# Substitutions in a minibinder against an HK97 gp10 family phage protein

Target: MIKLYRKLGRIALKEFSDIVVDVEYREDRLRIHIVDGSFLDVWFSLTIKGKYAYHWERRFINGTVYRWDNARHEKWRSIGTYPHHFHEGTREKVKPFYAAKSPEDNFRKVLKYIRNYLSSRK

Starting binder: ERLRRIYREYAEDYAEDAYDRAPEGEDPETIIARAVRRFLRENPDAAAFYTEAEVERIIRERLAEVARR

Here is the predicted structure of the unmutated complex.
């Protein structure tokens, strides 16, 4: 797991240097520090293959939070990409997440979302 | 007020994360204790708004909600 987090950290620093100011390797997750003062937490299960969460925390900035995960909850069964889903802006607003085959490509999708979000704002 | 709401929502997130990460069949009290410990360690400024007992109550209530799903 640590090797995957290191690889993702290198992707963030090399390919997303316009929005990433630092990476932090915590015991149980990877934290990406974003230029606006927000952070993205990345977590992969050690016991359930393919289980993940990407959590973009902005509540201290403007009251919003974004989360991409595949936790199996009955509430999200109707989402066309179940169990993959995306909480956009609030925990309650849930959309499909068309997950890529690799964790690296999912990570790029998430960072591209953040890049696009920040570039369309002042 | 705003920070109080944010830290409450954080504690709820820690409860859900602990539930989602837990081994199948793990004792709920162990899950709660782990979530509380992680929250307090990682969010020391929350002490301005919540006691440890209040954090535990928030986490316990949220975990019960998640477990009903």
């Amino acid at each position: 797991m640590i090797k995957l987090y290191r690889k993702l950290g290198r992707i963030a620093l090399k390919e997303f240097s316009d929005i990433v100011v630092d990476v932090e390797y915590r015991e149980d997750r990877l934290r990406i520090h974003i230029v606006d003062g927000s952070f993205l937490d990345v977590w992969f299960s050690l016991t359930i293959k393919g289980k993940y969460a990407y959590h973009w925390e902005r509540r201290f900035i403007n009251g919003t939070v974004y989360r991409w995960d595949n936790a199996r909850h009955e509430k999200w069964r109707s989402i066309g990409t179940y169990p993959h889903h995306f909480h956009e802006g609030t925990r309650e607003k849930v959309k499909p997440f068309y997950a890529a085959k690799s964790p690296e490509d999912n990570f790029r999708k998430v960072l591209k979302y953040i890049r696009n979000y920040l570039s369309s704002r002042k | 007020e705003r920070l109080r709401r944010i830290y409450r929502e954080y504690a709820e997130d820690y409860a859900e994360d602990a539930y989602d990460r837990a081994p199948e069949g793990e004792d709920p009290e162990t899950i709660i204790a782990r979530a509380v410990r992680r929250f307090l360690r990682e969010n020391p400024d929350a002490a301005a708004f919540y006691t440890e007992a209040e954090v535990e109550r928030i986490i316990r209530e949220r975990l019960a909600e998640v477990a009903r799903r």

The target is an HK97 gp10 family phage protein from a Thermoprotei archaeon, and the binder is a helical minibinder of 69 residues. The target's site includes R59 and F60 in a helical segment, R26, R29, W43, E57 and R67 on strands, and D28, K51, H73, K75 and R91 in loops. The binder lays its first helix across this surface, with its second helix near target D28 and R29.

All structures and binding effects here are computed estimates, and none has been measured. Each step is made on the running best and compared with it.

## Step 1: L3F

Binder L3, early in the first helix, rests against target F60. With phenylalanine there, predicted binding is about the same. F3 meets the same ring, apparently gaining nothing from its extra size, so the starting design remains the running best.

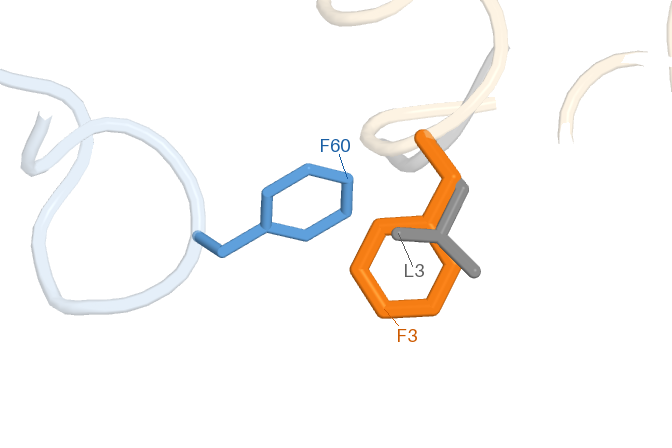
L3F beside target F60, with the old side chain in gray, the new one in orange and target residues in blue. Here and below, any dashes link polar atoms that lie close in one sampled model; a bond that most other predictions lack is treated as absent in the text.

## Step 2: E9R/Y10W

Binder E9 forms a salt bridge with target R59, while Y10 hydrogen-bonds to E57 and lies against E57, R59 and F60. The pair is predicted to weaken binding greatly and is dropped. The variant has no reliable bound structure. Repulsion from R59 and crowding by tryptophan are both plausible causes.

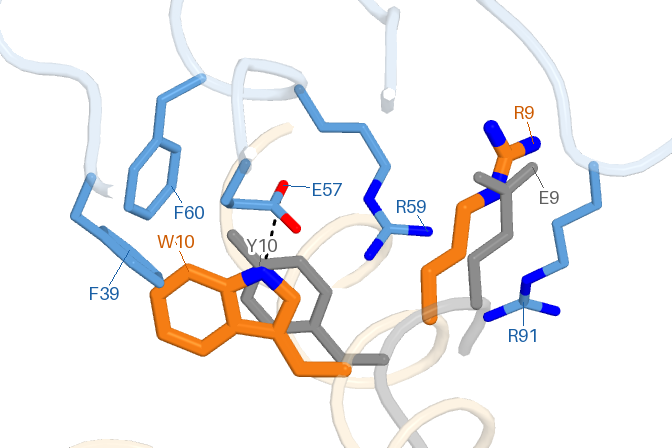
E9R/Y10W with target E57, R59 and F60.

## Step 3: D20L

Binder D20, late in the first helix, makes a backbone hydrogen bond with target K51. Leucine leaves predicted binding essentially unchanged and is not kept. It touches target W43, K51 and A71, perhaps just offsetting the lost polar interaction.

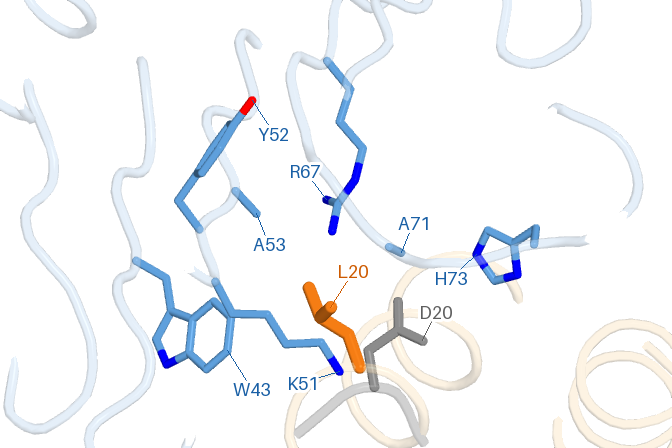
D20L among target W43, K51, A71 and H73.

## Step 4: Y10I

Binder Y10 spans target E57, R59 and F60, hydrogen-bonding to E57. With isoleucine, predicted binding is much stronger, and this becomes the running best. I10 contacts only F60. A compact hydrophobic side chain probably fits beside that ring better, and the hydrogen bond may have been worth little, since it requires stripping water from a charged group.

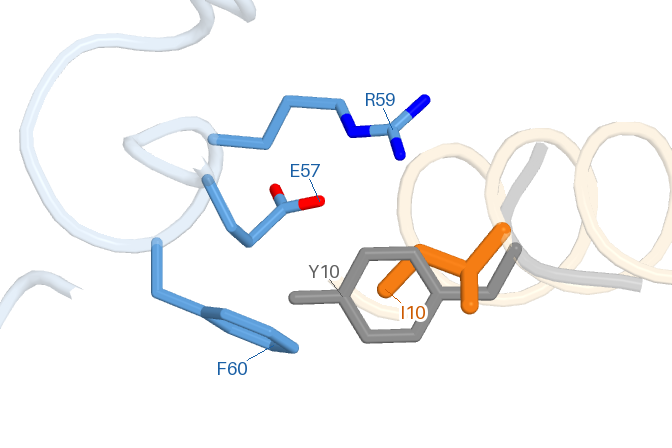
Y10I next to target E57, R59 and F60.

## Step 5: I6M

Binder I6 sits against target R59 and F60, one helical turn from I10. Methionine is predicted to weaken binding, so isoleucine stays. M6 reaches the same residues, but binder L3 loses F60. Farther along, D20 gains contact with target K51, and R21 bonds to target D28 and leaves R67. The longer, more flexible side chain may seat the helix differently.

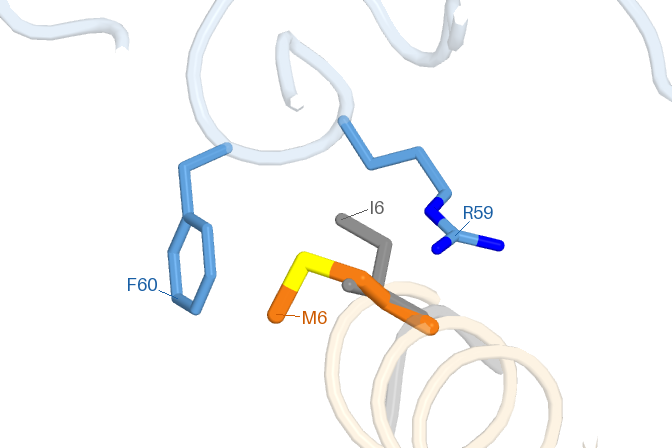
I6M with target R59 and F60.

## Step 6: Y7L/R38E

Binder Y7 leans on target F60, and R38, in the second helix, pairs with target D28. Predicted binding is far weaker, and neither substitution is kept. The complex cannot be modelled with confidence. Losing the aromatic ring could be responsible, as could placing an acid beside D28.

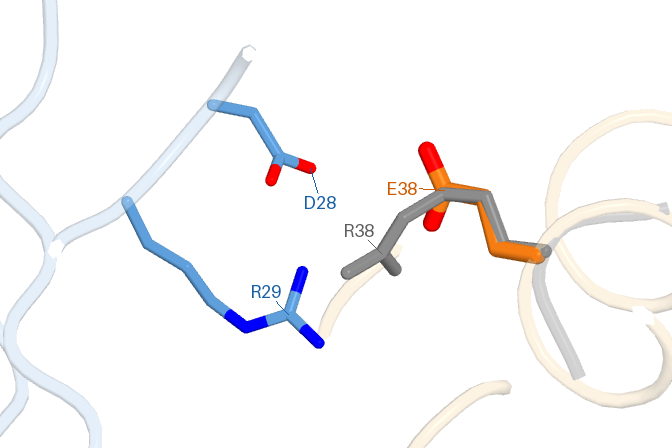
R38E near target D28 and R29, with the variant overlaid on the earlier design's pose.

## Step 7: D17N/R69Q

Binder D17, in the first helix, forms a salt bridge with target R67, and the terminal R69 lies near the like-charged target K75. Together the substitutions are predicted to strengthen binding, and both enter the running best.

N17 hydrogen-bonds to R67, Q69 only grazes K75, and binder R38 is no longer close to target R29. Reduced repulsion may help, as may a neutral partner for R67, but their shares cannot be separated.

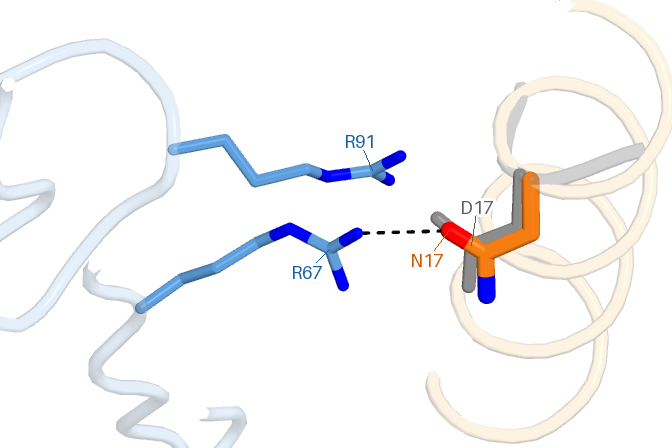
D17N with target R67 and R91.

## Step 8: L3D/D45R

Binder L3 touches target F60, while D45, in the third helix, has no consistent target contact. Predicted binding hardly moves, and the pair is set aside. D3 only brushes F60, and R45 finds no steady partner. Taken with L3F, this suggests that position 3 contributes little.

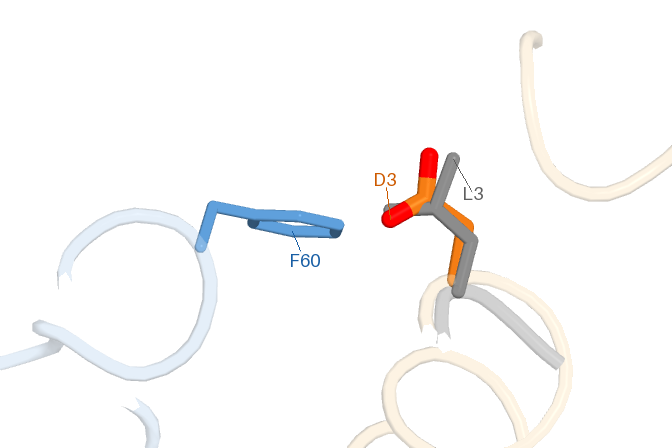
L3D beside target F60.

## Step 9: E16R/R21N

On the first helix, binder E16 pairs with target R91, and R21 lies against target W43, near R67. Here predicted binding is much weaker, so both original residues stay.

R16 scarcely reaches R67, and N21 still touches W43. Binder D20 loses its hydrogen bond to target H73, while R38 gains contact with target D28. A positive charge at 16 may suit this basic area poorly, or asparagine may cover W43 less well.

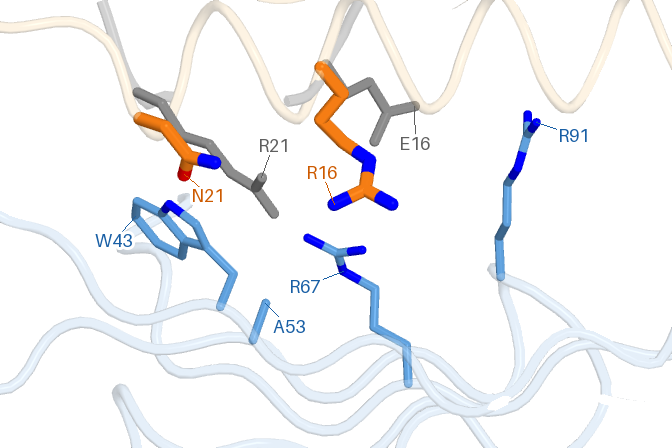
E16R/R21N with target W43, R67 and R91.

## Step 10: I6Q/I10W

Binder I6 and I10 both contact target F60, and I6 also meets R59. Replacing them is predicted to weaken binding sharply, and the running best stands.

Q6 hardly touches F60, while W10 contacts F60 and hydrogen-bonds to E57. Binder L3 and Y7 lose F60, and E9 loses its salt bridge to target R59. A polar side chain next to a bulky one seems to disrupt the whole hydrophobic cluster.

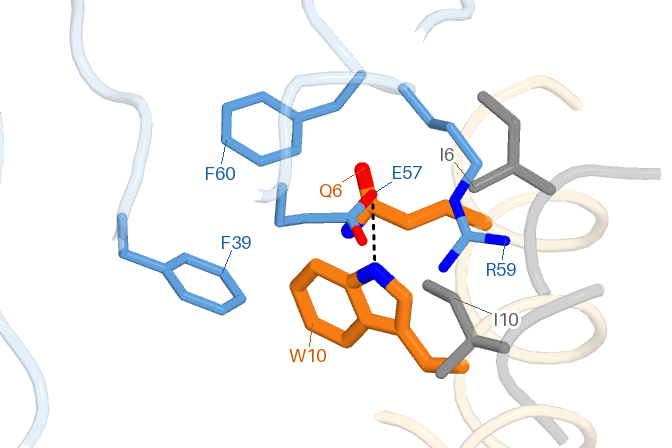
I6Q/I10W with target E57, R59 and F60.

## Step 11: R2L/I10F

Binder R2 hydrogen-bonds to the backbone of target F60, and I10 rests on that same residue. Predicted binding is weaker, and the pair is not carried forward. L2 has no lasting contact, while F10 spreads over E57, R59 and F60 as tyrosine did. That fits the idea that aromatics are too large at 10, though losing R2 could also contribute.

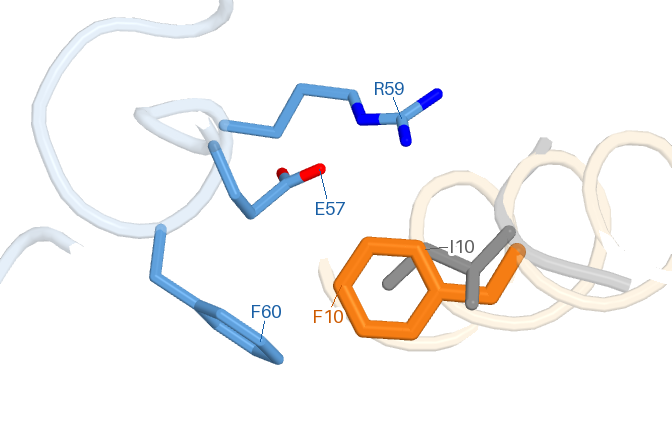
I10F against target E57, R59 and F60.

## Step 12: Y7D/V66F

Binder Y7 lies against target F60, and V66, in the fourth helix, just brushes target H73. These substitutions are predicted to weaken binding severely and are discarded. No dependable pose emerges. A charge beside the F60 ring is a likely problem, but the added bulk at 66 cannot be ruled out.

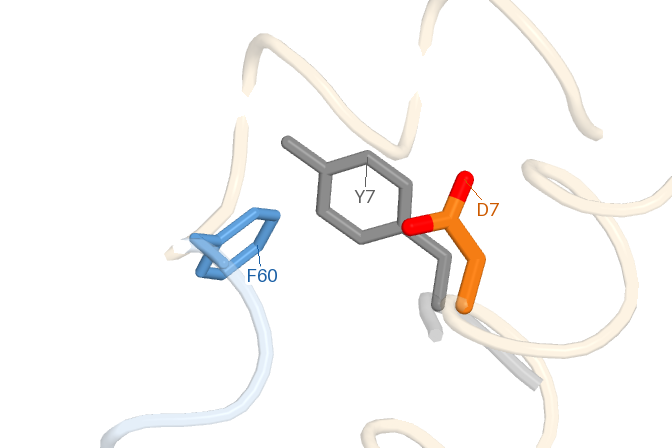
Y7D beside target F60, with the variant superimposed on the earlier design's pose.

## Step 13: Y7M/E9K

Binder Y7 and E9 engage target F60 and R59, respectively. With methionine and lysine, predicted binding is weaker, so neither is kept. M7 makes only marginal contact with F60, and K9 lies against R59 without a salt bridge. Binder E12 and R62 also lose their interactions with target R91, attractive and repulsive respectively. Poorer coverage of F60 and the charge reversal may both matter.

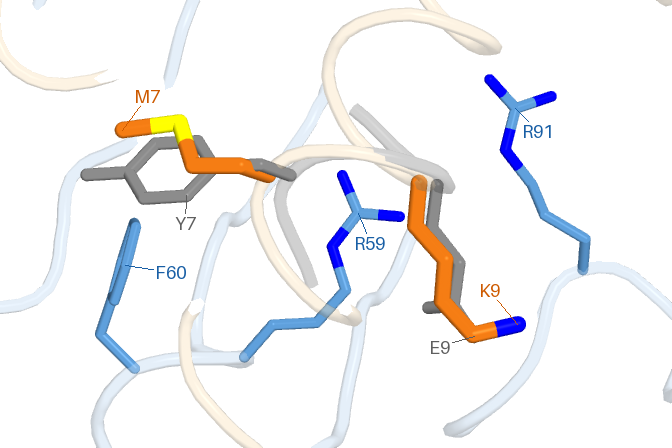
Y7M/E9K with target R59, F60 and R91.

## Step 14: Y7F/E9Q

This step again replaces binder Y7, against target F60, and E9, paired with target R59. Predicted binding holds level, leaving the running best as it is. F7 keeps the ring contact, and Q9 rests on R59. Neither the tyrosine hydroxyl nor this salt bridge appears essential.

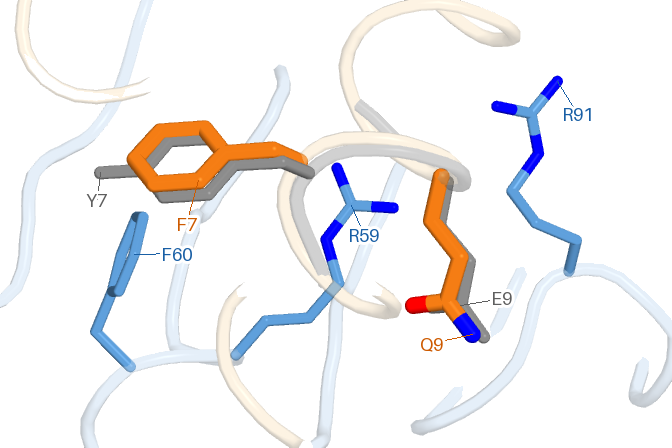
Y7F/E9Q with target R59, F60 and R91.

## Step 15: N17E/E42I

Binder N17 hydrogen-bonds to target R67, and E42, in the second helix, forms salt bridges with target R26 and R29. Predicted binding is far weaker, and the pair is dropped.

I42 only skims R26, while E17 pairs with R29 instead of R67. Binder R21 and R38 end up near R29 as well. This suggests a shifted binder with new repulsion, though either substitution could be the trigger.

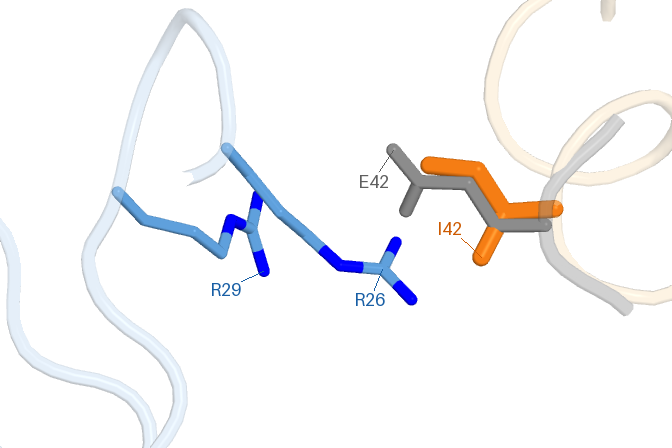
E42I near target R26 and R29.

## Step 16: Y7T/E9F

Binder Y7 covers part of target F60, and E9 offsets the charge of target R59. The combination is predicted to weaken binding and is not adopted. T7 has no steady contact, while F9 lies against R59. Since the salt bridge seemed dispensable in step 14, the missing ring at 7 is the likelier cause, though this step does not isolate it.

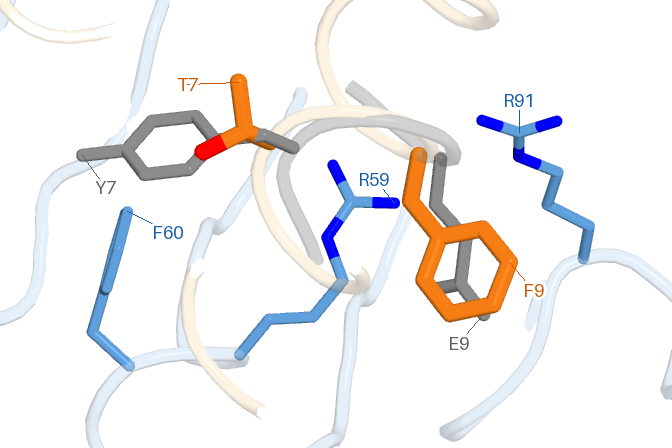
Y7T/E9F with target R59, F60 and R91.

## Step 17: D13G

Binder D13, midway along the first helix, bridges target R59 and R91 despite sitting near the acidic E57. Predicted binding is weaker with glycine, so aspartate stays. G13 makes no stable target contact. The salt bridges probably outweigh the repulsion from E57, and glycine may also loosen the helix.

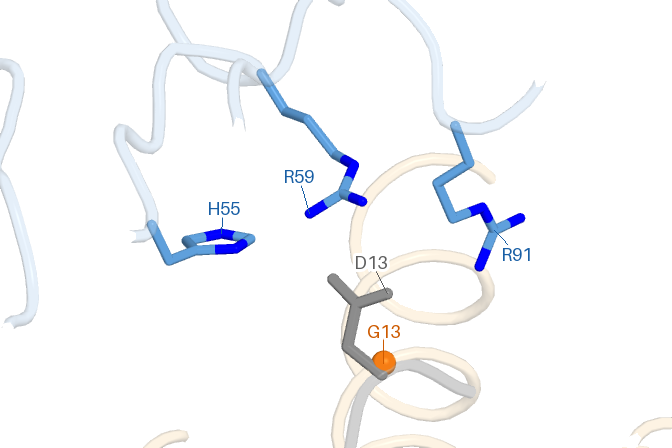
D13G with target H55, R59 and R91.

## Step 18: E16L/R38K

Binder E16 pairs with target R91, and R38 with target D28. Predicted binding is stronger, and both substitutions join the running best.

L16 only grazes target H73, while K38 keeps the D28 salt bridge and sits near R29. These contacts do not explain the gain. Leucine's preference for helices might help, but neither substitution is tested alone.

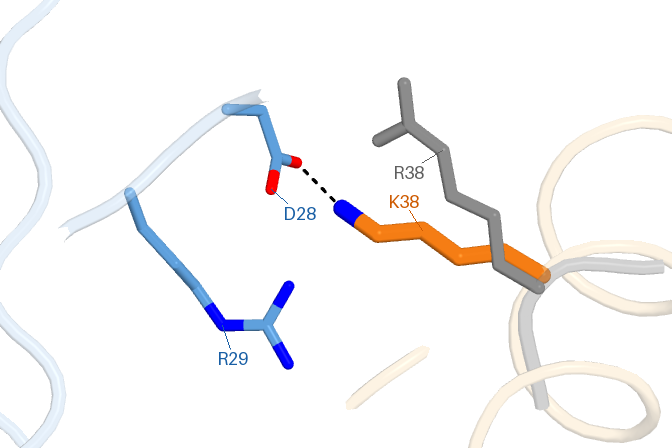
R38K with target D28 and R29.

## The resulting design

The best design overall carries Y10I/E16L/D17N/R38K/R69Q. Its predicted binding is much stronger than that of the starting binder, and its interface is modelled with confidence.

Final binder: ERLRRIYREIAEDYALNAYDRAPEGEDPETIIARAVRKFLRENPDAAAFYTEAEVERIIRERLAEVARQ

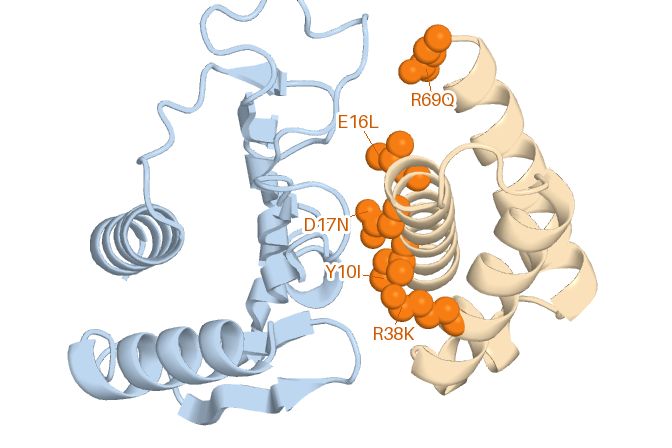
The final complex, with the target in pale blue, the binder in pale orange and side chains that differ from the start as orange spheres.

## What this target wants from a binder

Above all, the predictions favor a well-fitted hydrophobic cluster around target F60. Isoleucine at binder position 10 has the clearest support, and isoleucine also beats methionine at 6. Position 7 appears to want tyrosine or phenylalanine, although every substitution there comes paired with another. Position 3 tolerates very different side chains.

Around that cluster, they favor aspartate at binder position 13, reaching target R59 and R91. With less certainty, they support asparagine at 17 facing target R67, a basic residue at 38 for target D28, and glutamate at 42 for target R29. Neutral residues at 16 and 69 belong to improved pairs, and position 9 accepts glutamine alongside F7.

The choices to avoid, by these predictions, are aromatics at binder position 10, non-aromatics at 7, glycine at 13 and, tentatively, positive charges at 9 or 16. Extra contacts alone are a poor guide, since Y10I gives up a hydrogen bond and still yields the largest predicted gain.